The target is a bacterial transcriptional regulator of the ArsR family: MAKLNDQTLEHVAQRFKILGEPMRLRLLACLQQGERCVQDLVSETGAGQANVSKHLSLMISHGILGRRKEGLHVYYFIADDSVYDLCDLVCESIAEKAEGVQRLFSQAGG

The starting binder is an antibody Fv: VH: EVQLVQSGAEVKKPGESLKISCKGSGYTFTASNIGWVRQMPGKGLEWMGIIFIATSDTRYSPSFQGQVTISADKSITTAYLQWSSLKASDTAMYYCARSDHRHNYMFDHWGQGTLVTVSS VL: DIVMTQTPLSSPVTLGQPASISCRSSQSFAGSMRGNLFYWLQQRPGQPPRLLIYEISKRLSGVPDRFSGSGAGTDFTLKISRVEAEDVGVYYCMQGTRLPLTFGGGTKVEIK

Co-folded model of the target and the binder:
Amino acid sequence: MAKLNDQTLEHVAQRFKILGEPMRLRLLACLQQGERCVQDLVSETGAGQANVSKHLSLMISHGILGRRKEGLHVYYFIADDSVYDLCDLVCESIAEKAEGVQRLFSQAGG
Amino acid sequence: EVQLVQSGAEVKKPGESLKISCKGSGYTFTASNIGWVRQMPGKGLEWMGIIFIATSDTRYSPSFQGQVTISADKSITTAYLQWSSLKASDTAMYYCARSDHRHNYMFDHWGQGTLVTVSS
Amino acid sequence: DIVMTQTPLSSPVTLGQPASISCRSSQSFAGSMRGNLFYWLQQRPGQPPRLLIYEISKRLSGVPDRFSGSGAGTDFTLKISRVEAEDVGVYYCMQGTRLPLTFGGGTKVEIK
Repeated sequence: MAKLNDQTLEHVAQRFKILGEPMRLRLLACLQQGERCVQDLVSETGAGQANVSKHLSLMISHGILGRRKEGLHVYYFIADDSVYDLCDLVCESIAEKAEGVQRLFSQAGG
Repeated sequence: EVQLVQSGAEVKKPGESLKISCKGSGYTFTASNIGWVRQMPGKGLEWMGIIFIATSDTRYSPSFQGQVTISADKSITTAYLQWSSLKASDTAMYYCARSDHRHNYMFDHWGQGTLVTVSS
Repeated sequence: DIVMTQTPLSSPVTLGQPASISCRSSQSFAGSMRGNLFYWLQQRPGQPPRLLIYEISKRLSGVPDRFSGSGAGTDFTLKISRVEAEDVGVYYCMQGTRLPLTFGGGTKVEIK
């Protein structure tokens, strides 16, 4: 377990900040299926190309995504798969909390 | 037409090495991935691992990590599964399967299988 | 590892009648960003596996519309509306939500 200090804290905080944006989460969801070019991501998210490109560049600069060129296309791919583990942990926690509330009301309705 | 053609059946003794092949044709090999699946006699399917051809990145099931090596040769559009020292428990049918690089685990084409028999 | 449990183990059906195959995961896919990476495969006797369904419910091109997939959370189903002789074989579910990729134990469909 890494010891937190001022430098480590900034890196950890940055990772959470990067993941704290709905558009970036949508892009990550698309990319977990496989590689995508910008046109694919525009089509799949319904967002504007400039907006998609901005978010991709940010995730590239922080090592979350990689890119490669093949022919006339640039393909984006997941470079740091751990982001999905973190997102899934949060999503599972939210879903369990919601299920717990639902079970309480279902039992009471008996 | 997308095709995966695997190397022929093998009869081996424990301790011998083996490298079996899976040749892809009819598609852009570097825009694809090759997964390997084991099926022991009378049993179900087990995912062994995958190679992402474009980047040469590999991922193994923990059960097979360190037991086999997955590799590819882009110049001849061929993926490989390799053992350095076979065991009798490696007796099985081995399938390769391809996916498009945009759908990593959608294995839409499969090789015919390679039967490996390991006996003393 | 996510364990995929299929029921029934064997499904003898009368030709032209429906068949239903269940697959249950040891972990819920609800709330996962990768939760739709769920597949159904068919393996006819003496043949390699063949992909039928991807993304829970989407049929691969060339798969007859008598095959349908559904499900959410931990519970997934493959239905064959009218079983034909060519449908004999073993059916496997597969999840791609978390590595390692894992398969169900298989369900054998036979004509009785």

The site combines helices, strands and loops. Helical residues L25, L28, A29, Y84 and C87 form a hydrophobic patch, with acidic D81, D85, D88 and E92 nearby. A loop runs from Q33 to R36, followed by helical D40, and the strands present R68, E70, Y75 and F77.

Target residues carry no prefix, while H: and L: mark the binder's heavy and light chains, each numbered sequentially. All structures and outcomes here are computed predictions, and real binding may differ. Each candidate is built from, and compared with, the best design so far, called the template.

Q: In CDR-H1, H:T28 grazes E70, and H:T30 grazes both R68 and E70. What does H:T28Y + H:T30E do?

A: The candidate comes out about level in the prediction, and the template stays. The tyrosine lies against E70 and hydrogen bonds to it, while the glutamate finds no lasting contact. The substitutions may each matter little, or they may cancel.

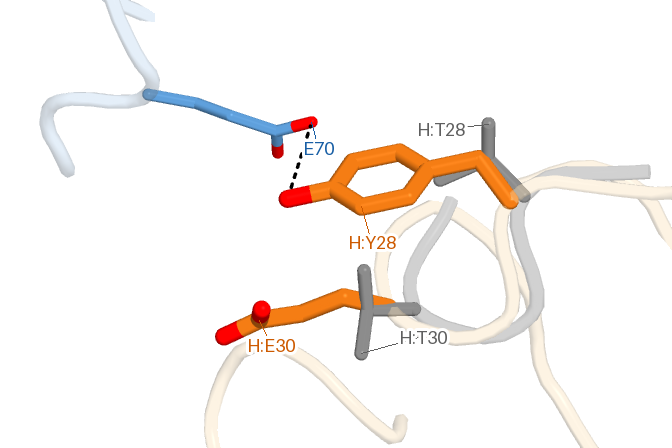
H:T28Y + H:T30E beside E70, with old side chains gray, new ones orange and target residues blue. Only one of the repeated predictions is pictured each time, with dashes for its possible hydrogen bonds; the text goes by what most predictions agree on, which may be fewer bonds.

Q: H:R102 in CDR-H3 forms a salt bridge with D40 and a backbone hydrogen bond to R36, whose positive charge lies close to its own. How does H:R102H fare?

A: By the model, it is about as likely to bind, and is not kept. Histidine preserves the backbone bond, rests against R36 and hydrogen bonds to D40. Elsewhere, L:L37 and L:E55 pick up Q33. A hydrogen bond with less charge repulsion may be a fair trade for the salt bridge.

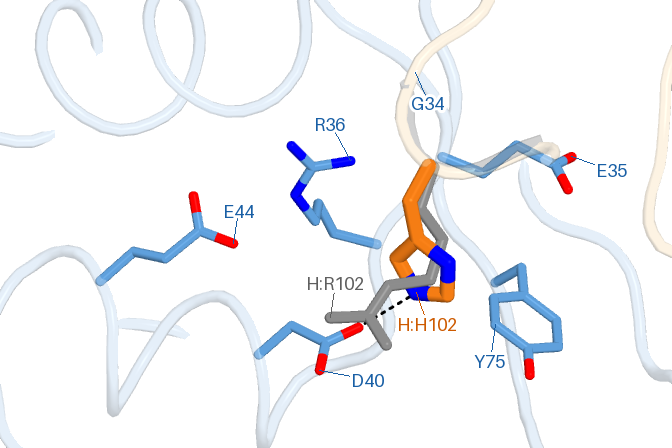
H:R102H among G34, E35, R36, D40, E44 and Y75.

Q: L:S32 in CDR-L1 hydrogen bonds to D88. What happens with the much larger side chain of L:S32Y?

A: The prediction hardly moves, so the template stands. Tyrosine gives up D88 to lean on R26 and A29. L:L37 gains contact with Q33, while L:R98 loses its salt bridge to E92. New packing seems to balance the lost polar contacts.

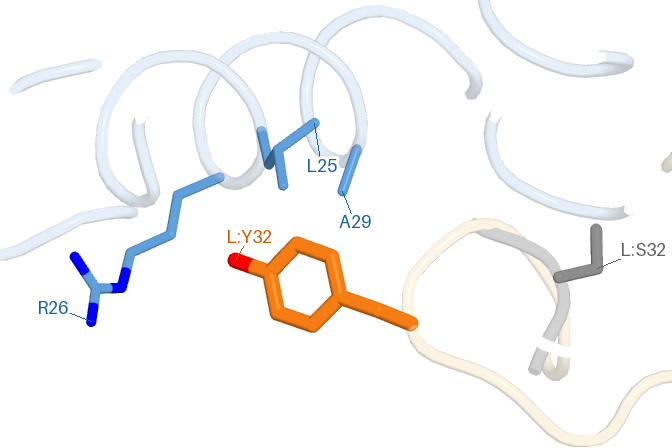
L:S32Y near L25, R26 and A29, with the old binder laid onto the new pose.

Q: What if that same serine, with its bond to D88, is replaced through L:S32H?

A: Expected binding is much the same, and serine remains. Histidine touches D88 without the hydrogen bond, and L:E55 gains a bond to Q33. The serine's bond may be worth little, as is common where water can take over.

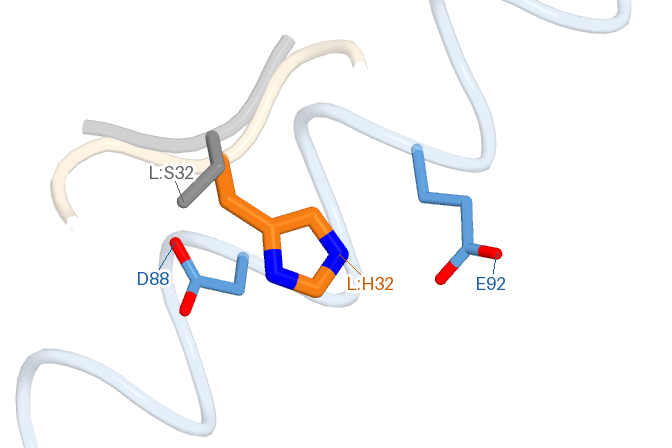
L:S32H beside D88 and E92.

Q: H:H101 in CDR-H3 pairs backbone to backbone with E35, also hydrogen bonds to E35 and R68, and rests on Y75. What follows from H:H101K?

A: This candidate is expected to be a weaker binder and is set aside. Lysine keeps the backbone pairing and the Y75 contact, and forms salt bridges with E35 and E70. However, it replaces the bond to R68 with a positive charge near that arginine. Histidine, often neutral and able to donate or accept hydrogen bonds, probably suits these mixed charges better.

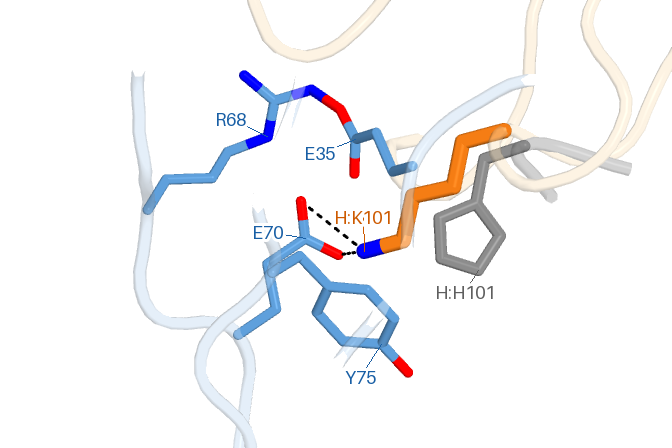
H:H101K among E35, R68, E70 and Y75.

Q: H:A31 in CDR-H1 only brushes E70. Where does H:A31L land?

A: It comes out ahead in the prediction and becomes the template. Leucine lies against E70 and Y75. H:T30 gains a backbone hydrogen bond to R68 and L:E55 bonds to Q33, although H:H101 loses its bond to R68. The likely benefit is that leucine covers surface beyond alanine's reach, since both tyrosine's ring and glutamate's carbon stem can accept nonpolar packing.

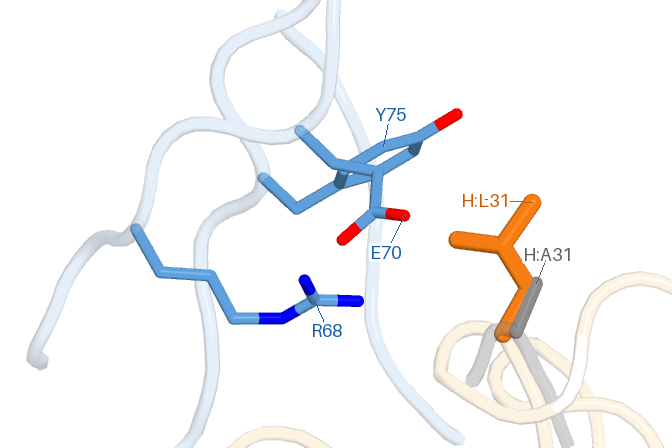
H:A31L with R68, E70 and Y75.

Q: In this template, L:M33 nestles among L28, A29, Y84 and C87, with backbone hydrogen bonds to Q32 and D88. What is the effect of L:M33N?

A: The candidate is far less likely to bind, by the model, so methionine stays. Asparagine retains only the contact with A29, and the bond from L:E55 to Q33 also disappears. A short polar amide presumably cannot fill a hydrophobic patch the way a long, flexible methionine does.

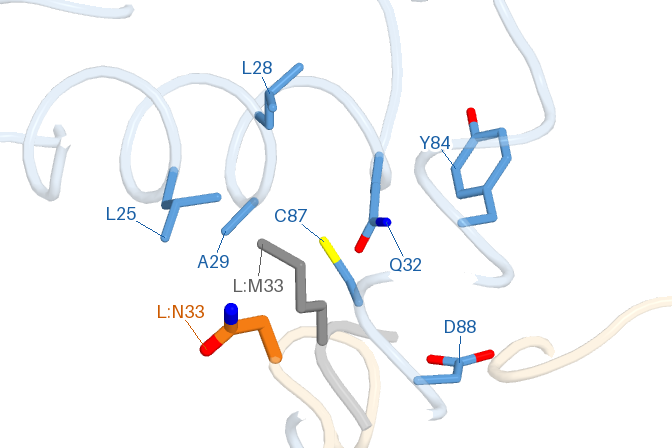
L:M33N amid L25, L28, A29, Q32, Y84, C87 and D88.

Q: H:L31 lies against E70 and Y75, while H:H101 bonds to E35 and also touches Y75. How does H:L31V + H:H101R compare?

A: It falls far behind in the prediction, and neither substitution is kept. Valine scarcely reaches E70, and H:T30 loses its bonds to R68 and E70. Arginine forms salt bridges with E35 and E70 and a hydrogen bond to Y75, but brings its charge near R68. Lost packing and repulsion may both contribute, though this pair cannot separate them.

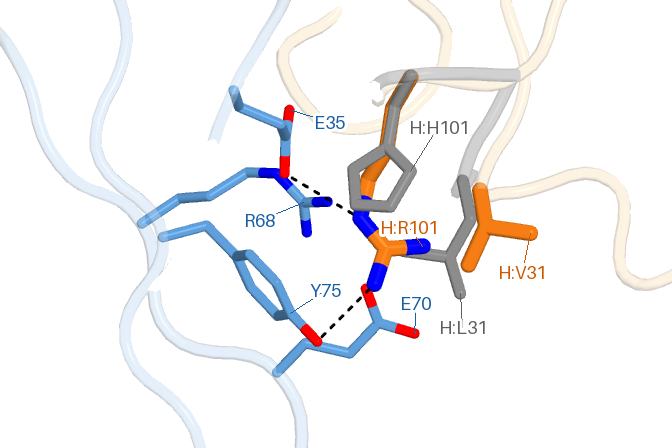
H:L31V + H:H101R with E35, R68, E70 and Y75.

Q: H:R102 holds D40 through its side chain and R36 through a backbone bond. What happens when H:R102G removes the side chain?

A: A weaker binder is expected, and the template keeps arginine. The backbone bond survives, but the contact with D40 is gone. Since histidine reaches D40 and is tolerated, that contact probably matters. Glycine may also make the loop more flexible and costlier to order.

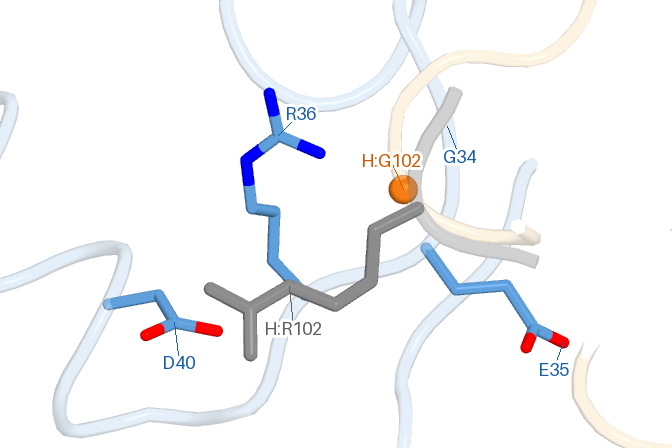
H:R102G beside G34, E35, R36 and D40.

Q: H:L31 covers E70 and Y75, and H:N104 in CDR-H3 pairs its backbone with that of Q33. What comes of H:L31N + H:N104P?

A: By the model, binding becomes much less likely, and the pair is dropped. The new asparagine touches E70 and bonds to R68 but leaves Y75. Proline rests on G34 and loses the pairing with Q33, consistent with its having no backbone amide hydrogen to donate. Either loss, or both, could explain the result.

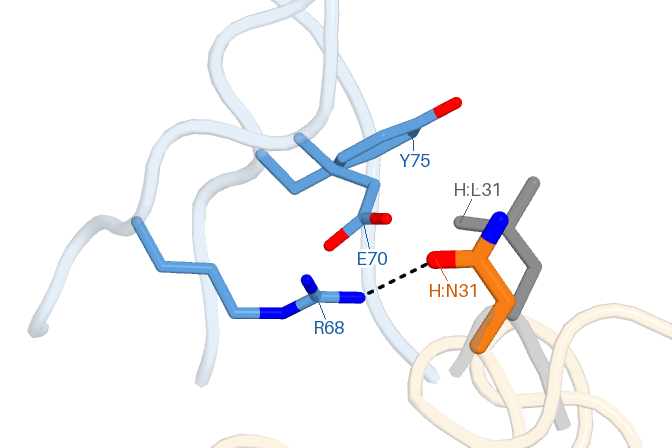
H:L31N, one substitution of the pair, with R68, E70 and Y75.

Q: H:R59 in CDR-H2 makes glancing contact with D81. What does H:R59G do?

A: The candidate is neither clearly ahead nor behind in the prediction, and arginine stays. Glycine makes no persistent contact, and the charge of H:R102 no longer sits close to R36. A side chain so lightly engaged apparently contributes little in this template.

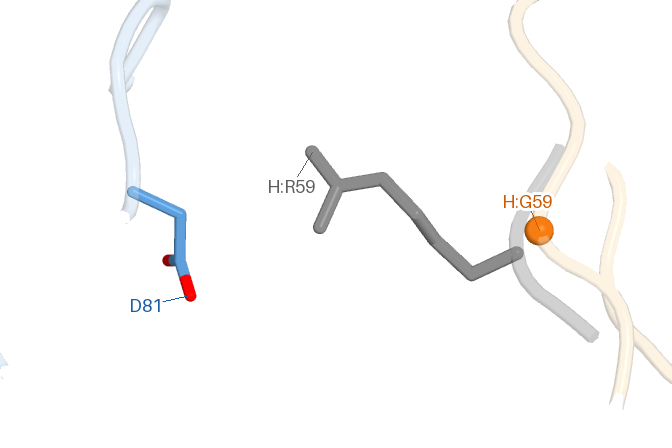
H:R59G near D81.

Q: L:S32 still hydrogen bonds to D88. How does another small polar residue, in L:S32N, perform?

A: Predicted binding is about unchanged, and the template is retained. Asparagine has no stable partner on the target, while L:L37 gains contact with Q33. Together with tyrosine and histidine, it suggests that this position's bond to D88 is dispensable.

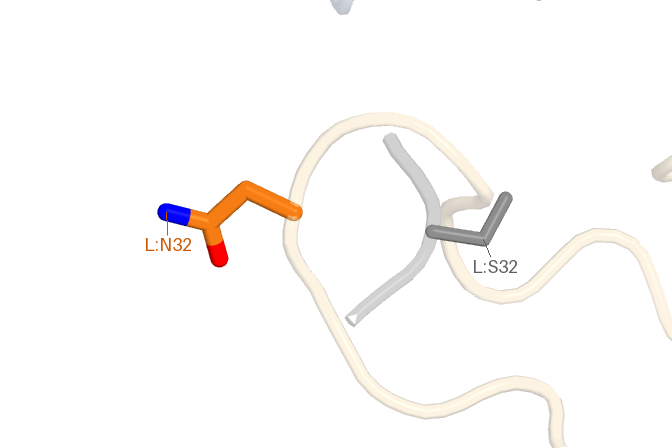
L:S32N, with the old binder laid onto the new pose and no target residue close enough to draw.

Q: L:T97 in CDR-L3 has no sustained contact with the target. What results when L:T97V swaps its hydroxyl for a methyl group?

A: The candidate is more likely to bind, by the model, and takes over as the template. Valine makes no sustained contact either, but its neighbor L:R98 gains a salt bridge with D85, and L:L37 settles against Q33. Direct contacts do not explain the gain. An effect on how the light-chain loops sit is possible.

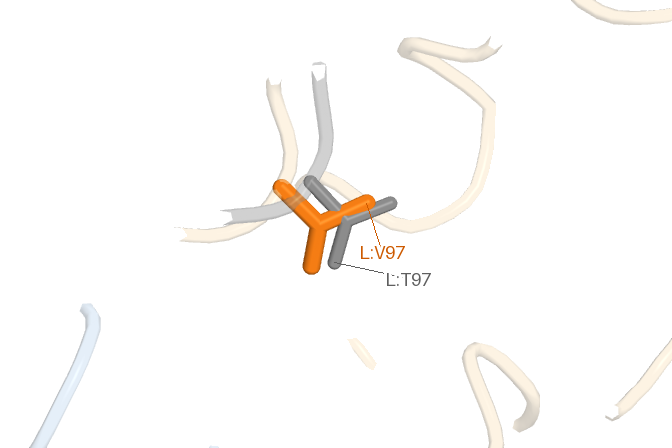
L:T97V, with no target residue close enough to draw.

Q: H:T55 in CDR-H2 rests on F77, and L:G31 in CDR-L1 just reaches C91. Where does H:T55R + L:G31K come out?

A: It is expected to be a stronger binder, and both substitutions enter the template. Arginine keeps F77, forms a salt bridge with E35 and lies along R68 despite their like charges. Lysine stretches over C91, E92 and A95, while L:M33 loses touch with L28. Both longer side chains extend the interface, which probably helps, but neither can be credited alone.

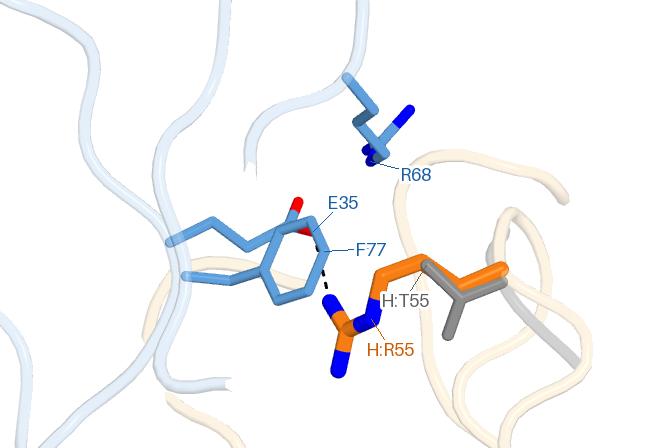
H:T55R, one substitution of the pair, with E35, R68 and F77.

Q: H:R102 contacts R36 and bridges to D40, and L:K31 lies across C91, E92 and A95. What about H:R102K + L:K31W?

A: The prediction is roughly a tie, leaving the template as it is. The new lysine preserves the backbone bond to R36 and the salt bridge to D40. Tryptophan covers the same helical residues as before, and H:H101 loses its packing against E35. Each replacement seems to do its predecessor's main job, although opposing effects could be hidden.

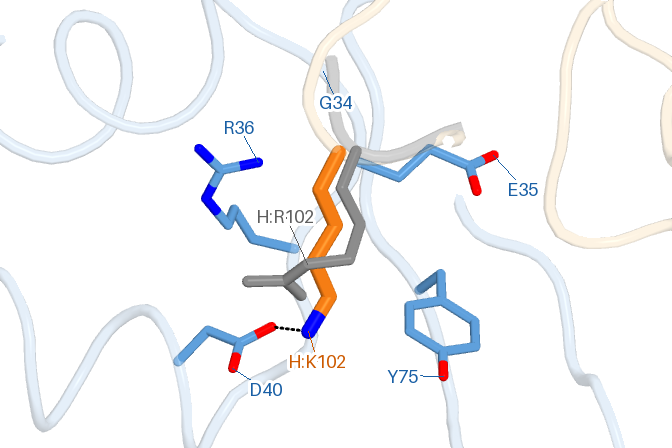
H:R102K, one substitution of the pair, with G34, E35, R36, D40 and Y75.

Q: H:N104 sits against Q33 and pairs with its backbone. What does lengthening it through H:N104Q change?

A: The candidate is expected to bind about equally well and is not carried forward. Glutamine keeps both contacts and adds G34. In the light chain, L:M33 trades L25 for L28, and L:R34 exchanges its salt bridges to D85 and D88 for one to D81 and a bond to the Q32 backbone. The preserved backbone pairing may be why the substitution is tolerated.

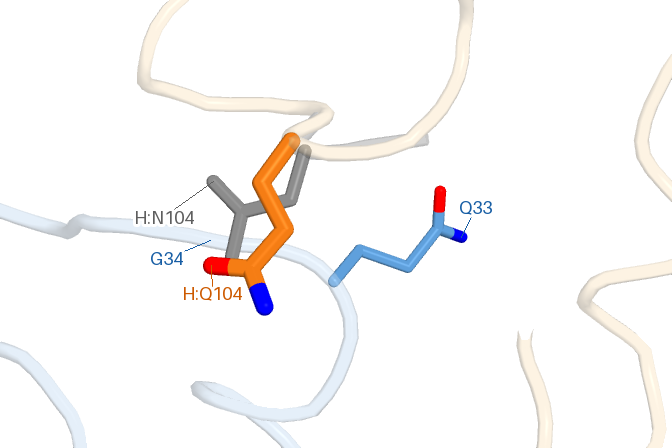
H:N104Q beside Q33 and G34.

Q: H:H101 now bonds to E35 and lies against both E35 and Y75. How does H:H101R fare on its own?

A: It comes out behind in the prediction, so histidine remains. Arginine forms salt bridges with E35 and E70, but loses Y75 and sits near R68. H:T30 loses its backbone bond to R68, and H:L31 leaves E70. In exchange, H:R59 bonds to the A79 backbone and the charge of H:R55 is no longer near R68. As with lysine, a long cation here seems to disturb more than its salt bridges repay.

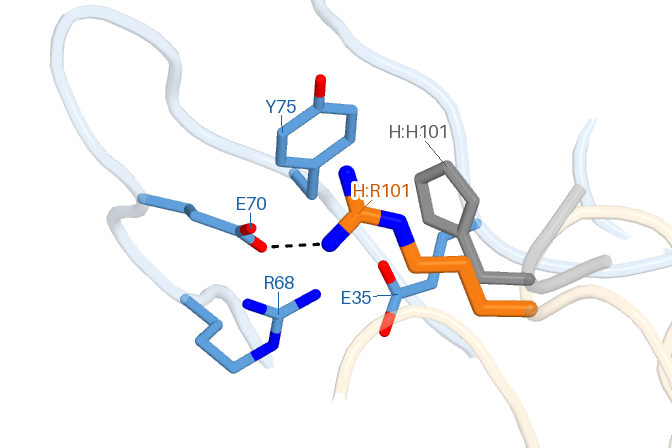
H:H101R among E35, R68, E70 and Y75.

The best design overall carries H:A31L + H:T55R + L:G31K + L:T97V. It comes out far ahead of the start in the prediction, and its interface is modelled with confidence.

Its sequence is: VH: EVQLVQSGAEVKKPGESLKISCKGSGYTFTLSNIGWVRQMPGKGLEWMGIIFIARSDTRYSPSFQGQVTISADKSITTAYLQWSSLKASDTAMYYCARSDHRHNYMFDHWGQGTLVTVSS VL: DIVMTQTPLSSPVTLGQPASISCRSSQSFAKSMRGNLFYWLQQRPGQPPRLLIYEISKRLSGVPDRFSGSGAGTDFTLKISRVEAEDVGVYYCMQGVRLPLTFGGGTKVEIK

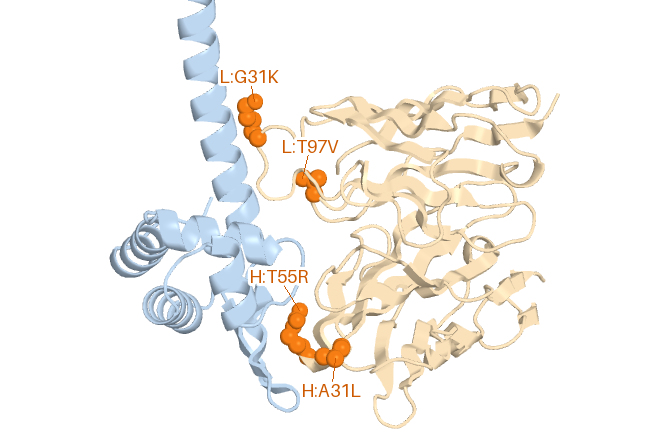
The whole final complex, with the target pale blue, the binder pale orange and side chains that differ from the start as orange spheres.

On this target's helices, the predictions favor a long hydrophobic side chain at L:33, where methionine reaches L25, A29, Y84 and C87. Nearby, L:R34 and L:R98 supply positive charge to the acidic residues. Along the target's loop, they favor a CDR-H3 that keeps its backbone bonds to Q33, E35 and R36. That means histidine at H:101, asparagine or glutamine at H:104, and a side chain at H:102 that reaches D40, as arginine, histidine and lysine do.

By the strands, leucine is preferred at H:31, against E70. Arginine at H:55 and lysine at L:31 are favored as a pair, and valine at L:97 appears to help indirectly. L:32 accepts varied side chains, and H:59 tolerates glycine in an earlier template, although its arginine bridges to D81 in the final design.

The predictions argue against a short polar residue at L:33, lysine or arginine at H:101, and glycine at H:102. Smaller replacements for H:L31 and proline at H:104 are also suspect, though that evidence comes from paired substitutions. Where E35, R68 and E70 crowd together, an added salt bridge has to be weighed against the neighboring charges and the contacts it displaces.